# Editing a minibinder against a Cellvibrio surface antigen domain-containing protein

The target is a surface antigen domain-containing protein from an unclassified Cellvibrio.

Target sequence: MKKAAILLGFVGLMLLSWTGNAANVSFLKNSLLQQLTDEDITSLKQDVTQVLNKTPDQKIIRWRSANNKIQVQILPKLSFMEGSRECRRTLFKFTADQRRAEHYRFDICKDSAGRWHISDSLMRQTTDSDWSLLEDTVKEVLESDKDNRIPASWFNPDSKHSGVVVPISVLSHEGKFCRELAISIINAKGGTMDGHYTFCKVNGEWARLAR

Starting binder sequence: MYEKLLEKFSEHGLYFAFNAARALKEAGYSPEERRELFRRMIKKVLKFDEEEYERALEFLIEEGGYEAFRREIRRR

Here is the predicted structure of the unmutated complex.
Amino acid sequence: MKKAAILLGFVGLMLLSWTGNAANVSFLKNSLLQQLTDEDITSLKQDVTQVLNKTPDQKIIRWRSANNKIQVQILPKLSFMEGSRECRRTLFKFTADQRRAEHYRFDICKDSAGRWHISDSLMRQTTDSDWSLLEDTVKEVLESDKDNRIPASWFNPDSKHSGVVVPISVLSHEGKFCRELAISIINAKGGTMDGHYTFCKVNGEWARLAR
Amino acid sequence: MYEKLLEKFSEHGLYFAFNAARALKEAGYSPEERRELFRRMIKKVLKFDEEEYERALEFLIEEGGYEAFRREIRRR
């Protein structure tokens, strides 16, 4: 199973699996994060590290890609401790012209060497069965009555992981029926990964909005 | 409050409950909507009776409650 290496060393907003049957490949396809070059990723990681080290909670720091087409707002929302590790719940808003904004939230923790990592248990401990539960839950919400905003959740008793899927809005894009969802994955120790994702129905199948 | 909640709900259940409440609030549900939706979402994870739910509801959805819970767990 392949993983996008740049996602593991940074915010962790991207594909955790490169296999064609990874439950969440369509889930993350066409993200603005995937459009960043390796040089942009390095630059963004440097700025995020500086924010995590120095920026007070609730202060927004802005980053731009080298071609100025993508902007990221970085907001440390909450500082807390996980064991002996300093952690910061940090929000990221990715924007580009003619694209819907992409929002992510991660708990990012500092190791004993002073390096910041997305909470290790969130990314490395998400199992194939966790991804299957998430996929089923997302499908349940996407196929639910659009006039009733009914959220859904899942719990994996083996991993102690859980997730929340909340319908945010309904929209039409180029004649396709689409839904925006807020999706959270929560690990056994309270680490979280959150994001907003838009899915459109194409030929009877749900896919993340391409464009 | 946290010892009582931890006795009644698992540590993982409380992590889930706080994050579910936050997700509903950030999605713009009214307080009235959140009361019923939150109940539906957490019942898969938490063991609770209705009386315990009503007593804990405000704590579980208040912004400062997560920080207080994290401090209590760290002490253990």
């Amino acid at each position: 199973m392949k993983k996008a290496a740049i996602l593991l060393g940074f915010v962790g907003l991207m594909l955790l699996s490169w296999t064609g049957n990874a439950a969440n490949v369509s889930f993350l396809k066409n993200s603005l994060l995937q459009q960043l070059t390796d040089e942009d990723i390095t630059s963004l990681k440097q700025d995020v590290t500086q924010v995590l080290n120095k920026t007070p909670d609730q202060k927004i720091i802005r980053w731009r890609s080298a071609n100025n087409k993508i902007q990221v707002q970085i907001l440390p929302k909450l500082s807390f401790m996980e064991g002996s590790r300093e952690c910061r719940r940090t929000l990221f808003k990715f924007t580009a012209d003619q694209r819907r904004a992409e929002h992510y939230r991660f708990d990012i923790c500092k190791d004993s060497a002073g390096r910041w990592h997305i909470s290790d248990s969130l990314m490395r401990q998400t199992t194939d069965s966790d991804w299957s539960l998430l996929e089923d839950t997302v499908k349940e919400v996407l196929e639910s009555d659009k006039d009733n905003r009914i959220p859904a959740s899942w719990f994996n008793p083996d991993s102690k992981h859980s997730g929340v899927v909340v319908p945010i809005s309904v929209l039409s894009h180029e004649g396709k029926f689409c839904r925006e969802l807020a999706i959270s994955i929560i690990n056994a120790k309270g680490g979280t990964m959150d994001g907003h994702y838009t899915f459109c129905k194409v030929n009877g199948e749900w896919a993340r909005l391409a464009r | 409050m946290y010892e009582k909640l931890l006795e009644k709900f698992s540590e993982h259940g409380l992590y889930f409950a706080f994050n579910a409440a936050r997700a509903l609030k950030e999605a713009g549900y009214s307080p009235e909507e959140r009361r019923e939706l939150f109940r539906r979402m957490i019942k898969k994870v938490l063991k609770f009776d209705e009386e315990e739910y009503e007593r804990a509801l405000e704590f579980l959805i208040e912004e400062g409650g997560y920080e207080a819970f994290r401090r209590e767990i760290r002490r253990r």

However plausible they look, all structures and binding effects here are computed, not measured.

## Y29I+R74T

The binder's Y29, in a loop, hydrogen-bonds to the backbone of target R149 and packs against R149 and V166. R74, in helix 5, rests on target M81. Compared with the parent, here the starting design, Y29I+R74T shows a predicted loss of affinity. No reliable pose emerges. Isoleucine cannot make tyrosine's hydrogen bond and threonine lacks arginine's reach, so either edit could be responsible.

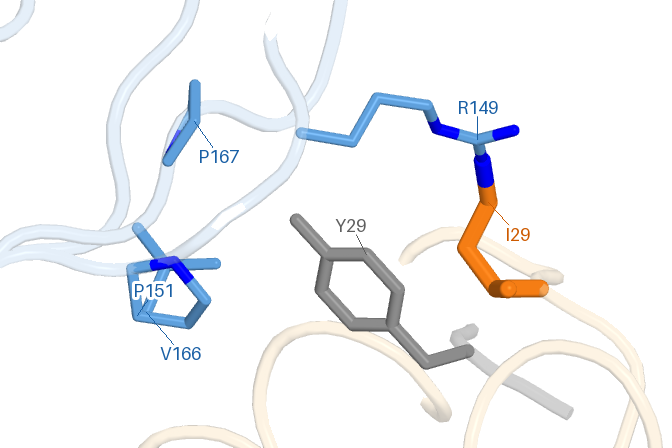
Y29I near target R149, P151 and V166, with the old side chain gray, the new one orange and target residues blue. Here and below, any dashes link polar atoms that lie close in one sampled model; the text goes by what most predictions agree on, which may be fewer bonds.

## Y29H+E67D

This variant changes the same tyrosine and shortens E67, which lies against target L78 from helix 5. The pair is predicted to weaken binding, and the binder's placement becomes uncertain. Histidine is aromatic and can hydrogen-bond, but it may be too short to stand in for tyrosine. Its effect cannot be separated from that of E67D.

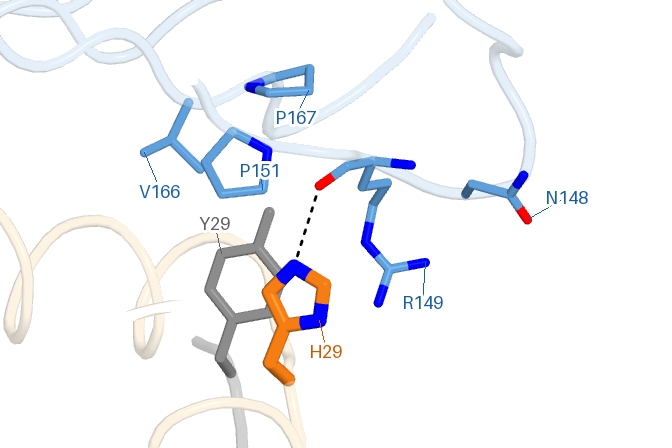
Y29H with target R149, P151 and V166.

## Y15F+L37I

Y15, in binder helix 2, packs against target K189 and G190, while L37, in helix 3, touches target P151. When Y15F+L37I is modeled, the complex is destabilized. Removing a hydroxyl and moving a branch are both conservative edits, yet together they leave no dependable pose.

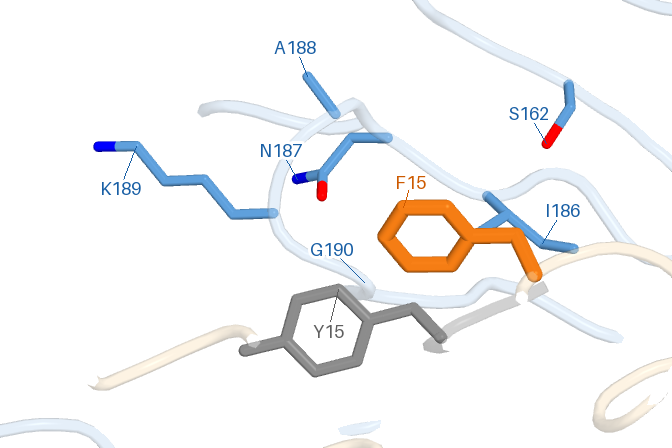
Y15F beside target I186, K189 and G190.

## R74F

Here only the binder arginine that rests on target M81 changes. Relative to the parent, R74F shows a loss of predicted affinity. A ring might seem a good partner for methionine, but no trustworthy arrangement appears. Perhaps this site favors a flexible, charged side chain.

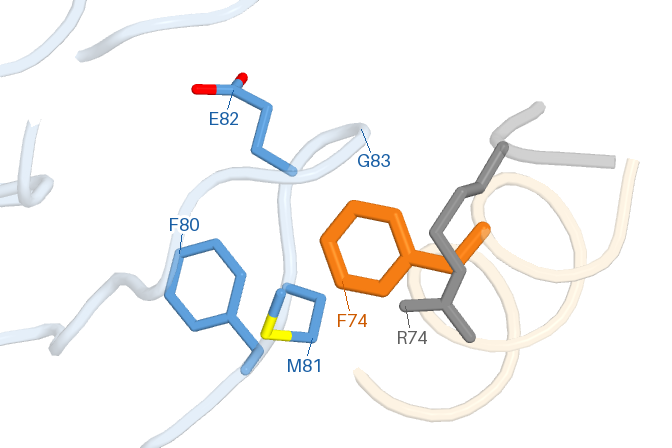
R74F with target F80, M81 and E82.

## Y15L+F16N

Next to Y15 and its contact with target K189 and G190, the binder's F16 lies across S153, S162 and V164 on the target's strands. Y15L+F16N is expected to weaken binding, and the model cannot place the binder with assurance. A small polar amide would probably cover V164 poorly, although Y15L may also contribute.

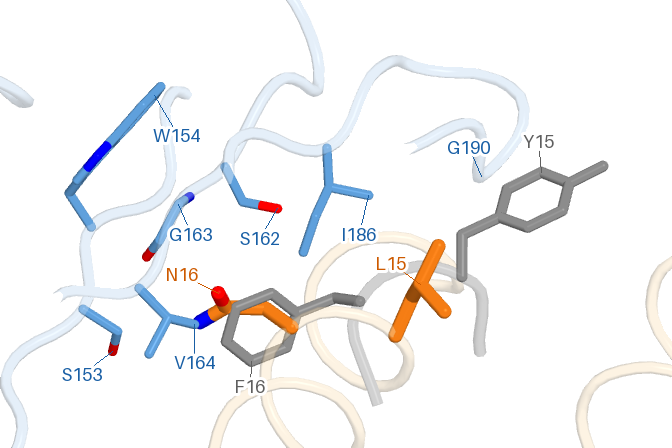
F16N and Y15L among target S153, S162, V164, I186 and G190.

## Y29L

This edit tests the binder's contact with target R149 and V166 on its own. When Y29L is modeled, the complex is strongly destabilized and has no well-defined pose. Leucine is hydrophobic but offers neither a flat ring nor a hydroxyl, which suggests that nonpolar character alone is insufficient here.

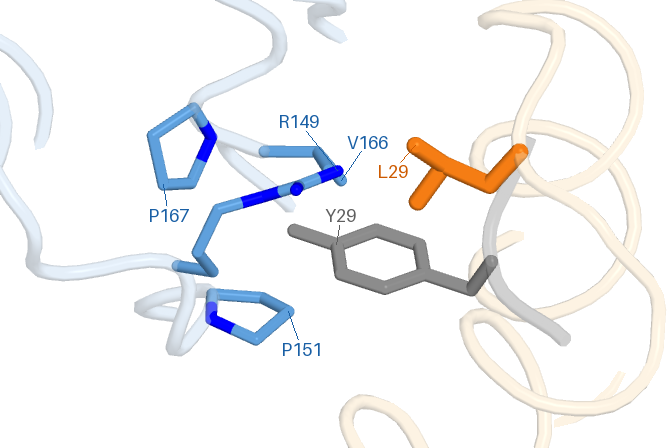
Y29L with target R149, P151 and V166.

## Y66H

Y66, in binder helix 5, packs against target R89. Compared with the parent, the Y66H binder has lower predicted affinity. Its position on the target is unresolved, so no contacts explain the loss. Histidine may simply be a less comfortable neighbor for a positive arginine.

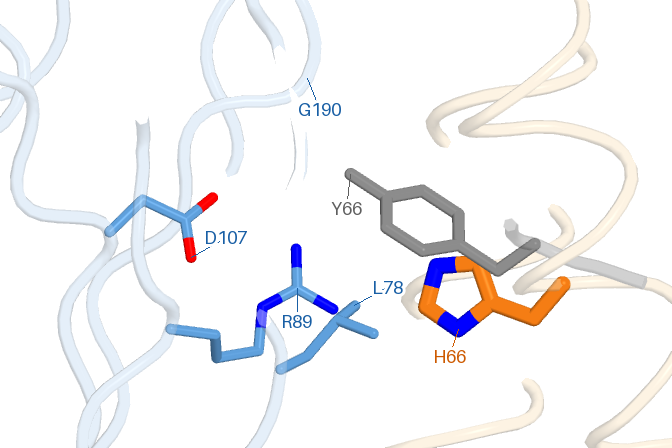
Y66H laid onto the parent's pose, near target L78, R89 and D107.

## Y29F+M41L

Y29, the partner of target R149 and V166, changes along with M41. This helix 3 methionine packs against target P151 and V164 and makes a backbone hydrogen bond to S153. Y29F+M41L is predicted to leave binding about unchanged.

F29 loses the hydrogen bond but keeps the packing. L41 retains its backbone bond and now touches P151, A152 and S153, while binder H12 loses contact with target F155. The ring at position 29 seems to matter more than its hydroxyl, though M41L could be masking a cost.

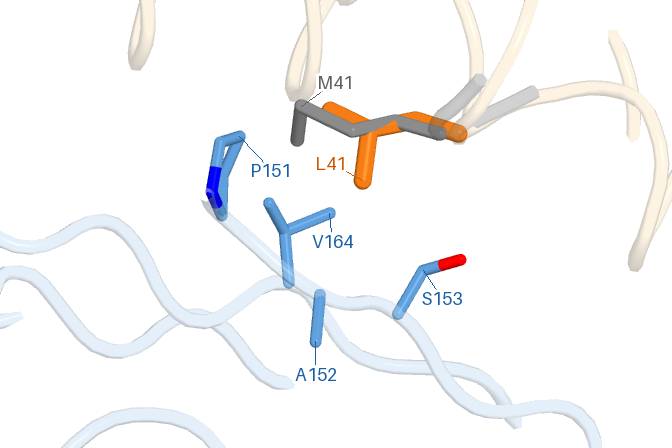
M41L with target P151, A152, S153 and V164.

## L37I

The binder leucine touching target P151 now changes alone. When L37I is modeled, the complex is destabilized and no convincing pose remains. Isoleucine branches closer to the backbone, which may suit the helix or the proline less well. This edit could account for the earlier Y15F+L37I result, leaving the effect of Y15F unknown.

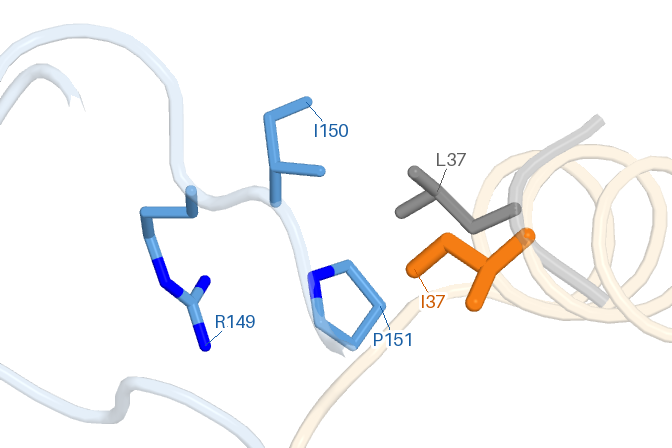
L37I laid onto the parent's pose, beside target R149, I150 and P151.

## Y66T

Threonine replaces the binder tyrosine that meets target R89. In comparison to the parent, Y66T shows essentially no change in predicted affinity. T66 makes no lasting target contact, but binder H12, A23 and R74 gain packing on target I186, V166 and F80, respectively. The R89 contact therefore looks dispensable, and its loss alone is unlikely to explain Y66H.

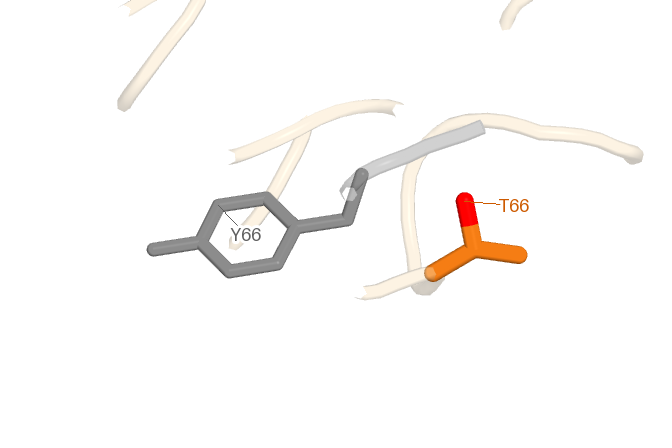
Y66T with the parent laid onto the variant's pose and no target residue near enough to draw.

## A20Y

A20, in binder helix 2, only grazes target V164. A20Y is predicted to weaken binding and yields no credible pose. A light contact does not guarantee spare room: tyrosine probably overfills the space between helix and strand.

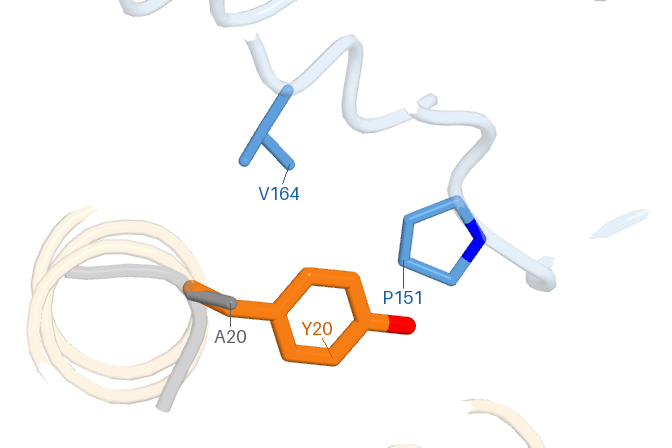
A20Y with target P151 and V164.

## Y15L+M41F

These edits alter the binder's contacts with target K189 and G190 at position 15, and with P151, S153 and V164 at position 41. When the pair is modeled, the complex is destabilized and its geometry is uncertain. A rigid ring may fit poorly where methionine can bend, but Y15L is again an alternative explanation.

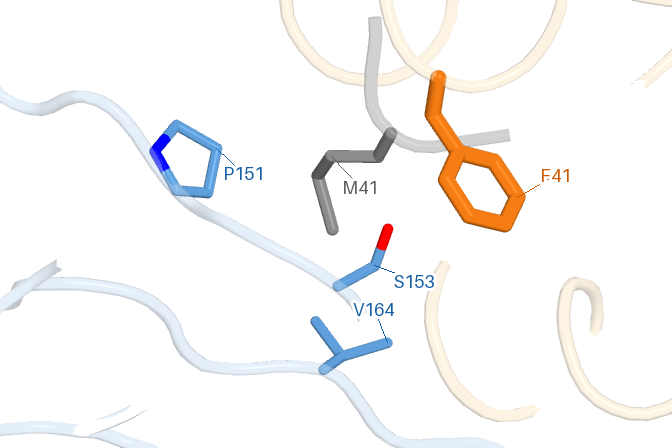
M41F laid onto the parent's pose, with target P151, S153 and V164.

## Y15S

Serine replaces the binder tyrosine lying against target K189 and G190. Compared with the parent, Y15S shows a large gain in predicted affinity and becomes the new parent.

S15 packs against G190 and hydrogen-bonds to its backbone. Binder H12 gains contact with target I186, A23 reaches V166, and N19 shifts from I186 to T192. Glycine leaves its backbone accessible, so a short side chain with a hydroxyl can probably bond there while letting helix 2 settle against the strands. Phenylalanine and leucine could not offer that bond.

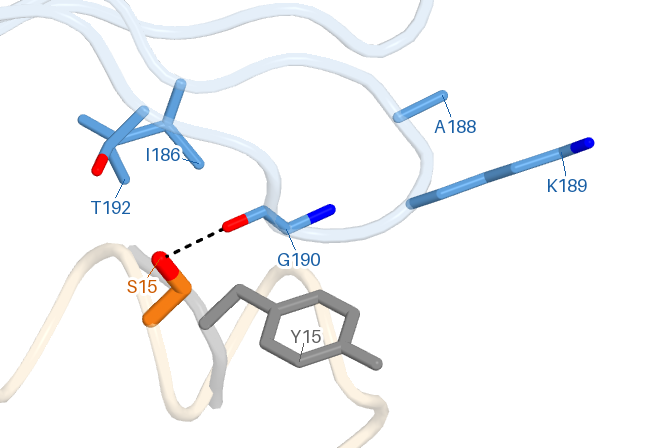
Y15S with target I186, K189, G190 and T192.

## Y29V

In the new parent, binder Y29 still packs against target R149 and V166 and bonds to the R149 backbone. Y29V is predicted to weaken binding greatly, leaving no reliable pose. Valine likely falls short of the surface the ring covers, a loss that S15 does not appear to offset.

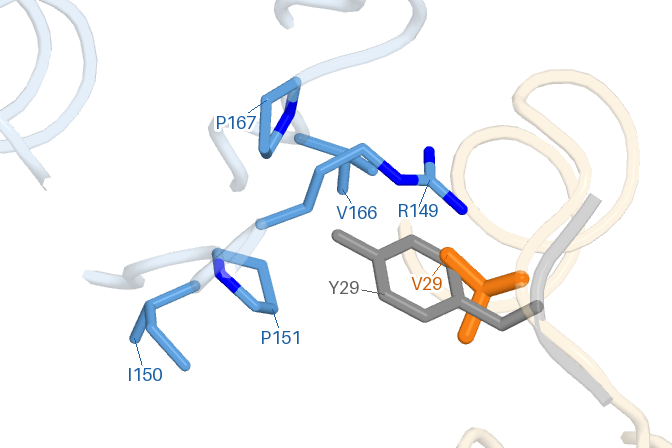
Y29V laid onto the parent's pose, with target R149, P151 and V166.

## A20V+Y29I

This variant enlarges binder A20, which brushes target V164, and replaces the Y29 ring at R149 and V166. When it is modeled, the complex is severely destabilized and the binder finds no clear position. The result fits the other aliphatic replacements of Y29, so it says little about whether valine crowds position 20.

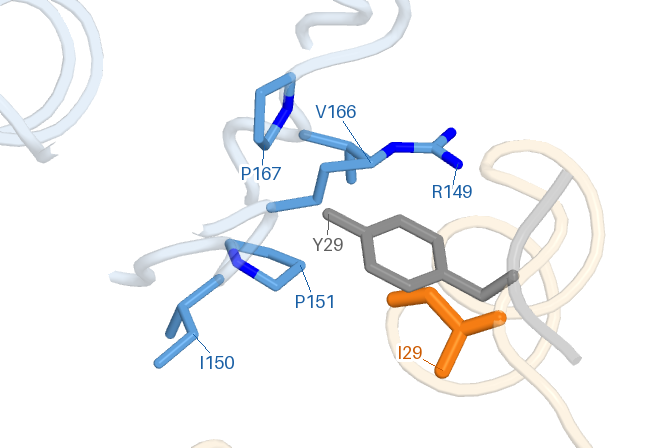
Y29I with target R149, P151 and V166.

## M41L+I61E

Binder M41 packs against target P151 and V164 and bonds to S153 through its backbone. I61, in helix 4, has no persistent target contact. Relative to the parent, M41L+I61E shows a large gain in predicted affinity, and both edits are carried forward.

L41 packs against P151, A152 and S153 and keeps the backbone bond, while E61 also makes no steady contact. In helix 2, S15 gains a hydrogen bond to target T192, N19 trades its packing on T192 for a hydrogen bond, and A20 packs against V164. Leucine may seat the binder better, or glutamate may act through the binder's own fold. Neither edit is tested alone, and M41L brought no net gain alongside Y29F, so the credit cannot be assigned.

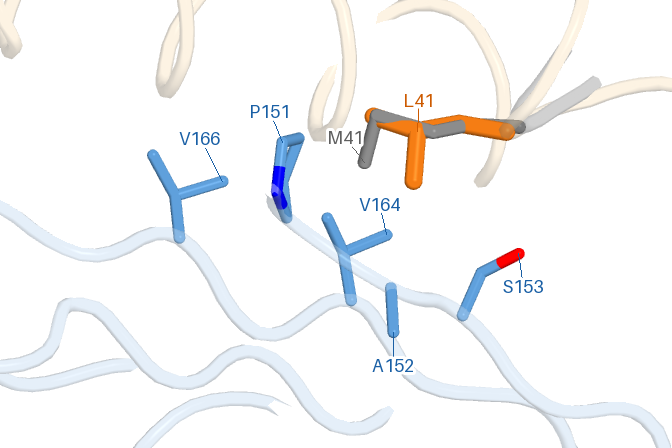
M41L with target P151, A152, S153 and V164.

## E11M+R22E

In binder helix 2, E11 skims target K189 and G190, and R22 forms a salt bridge with target D194. E11M+R22E is predicted to weaken binding, so the parent is kept.

M11 remains a marginal contact, and E22 pairs with target R105 instead of D194. Binder N19 gains a hydrogen bond to R105 and packing on T192, and Y66 touches R89, but Y29 loses V166. The charge reversal may pull the binder away from a better fit, although removing a negative charge near K189 could also hurt. New contacts need not add up to a better interface.

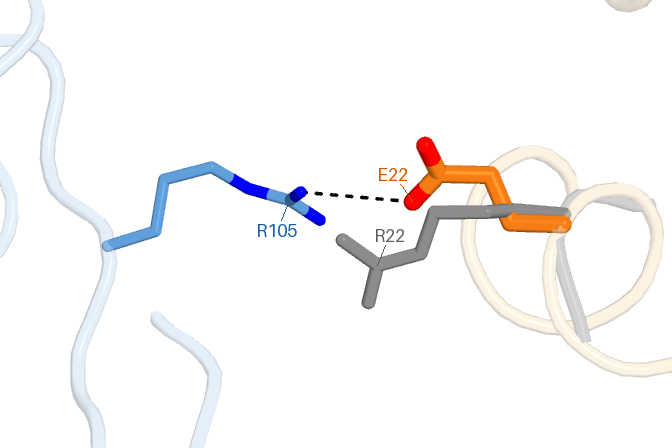
R22E with target R105, shown with the parent laid onto the variant's pose.

## The resulting design

The best design carries Y15S+M41L+I61E. It is predicted to bind far better than the starting design, and its interface is modeled with confidence.

Final binder sequence: MYEKLLEKFSEHGLSFAFNAARALKEAGYSPEERRELFRRLIKKVLKFDEEEYERALEFLEEEGGYEAFRREIRRR

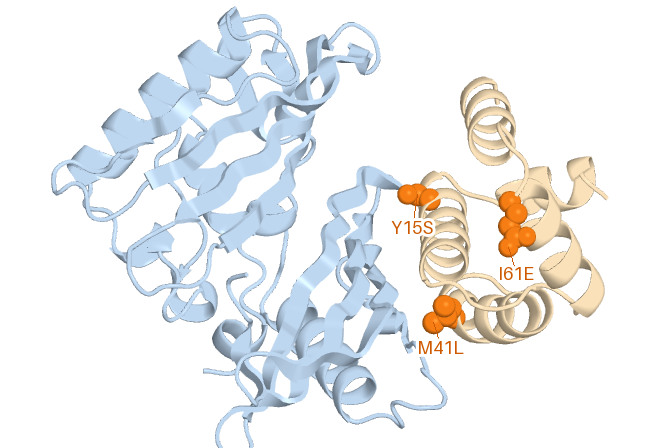
The whole final complex, with the target pale blue, the binder pale orange and side chains that differ from the start as orange spheres.

## What this target wants from a binder

The predictions favor a binder whose helices 2 and 3, with the loop between them, cover the target's strands and its R149 to P151 loop. The clearest preferences are a small hydrogen-bonding serine at binder position 15, facing target G190 and T192, and a large aromatic ring at 29, against R149 and V166. Tyrosine is the best-supported choice there, with phenylalanine tolerated alongside M41L.

Leucine at 37 suits target P151, and the best design pairs leucine at 41, along P151 to S153, with glutamate at 61. The favored model also keeps F16 and a small A20 over target V164, N19 bonded to T192, and R22 paired with D194. Binder H12, A23, L24, A27, K44 and V45 add contacts but were never varied. Helix 5 makes no steady contact in the final model, although some edits there were unfavorable earlier.

The predictions argue against aliphatic residues at 29, isoleucine at 37, tyrosine at 20, histidine at 66 and phenylalanine at 74. They give weaker grounds for avoiding leucine at 15, asparagine at 16, glutamate at 22, histidine at 29 and phenylalanine at 41, each seen only alongside another edit.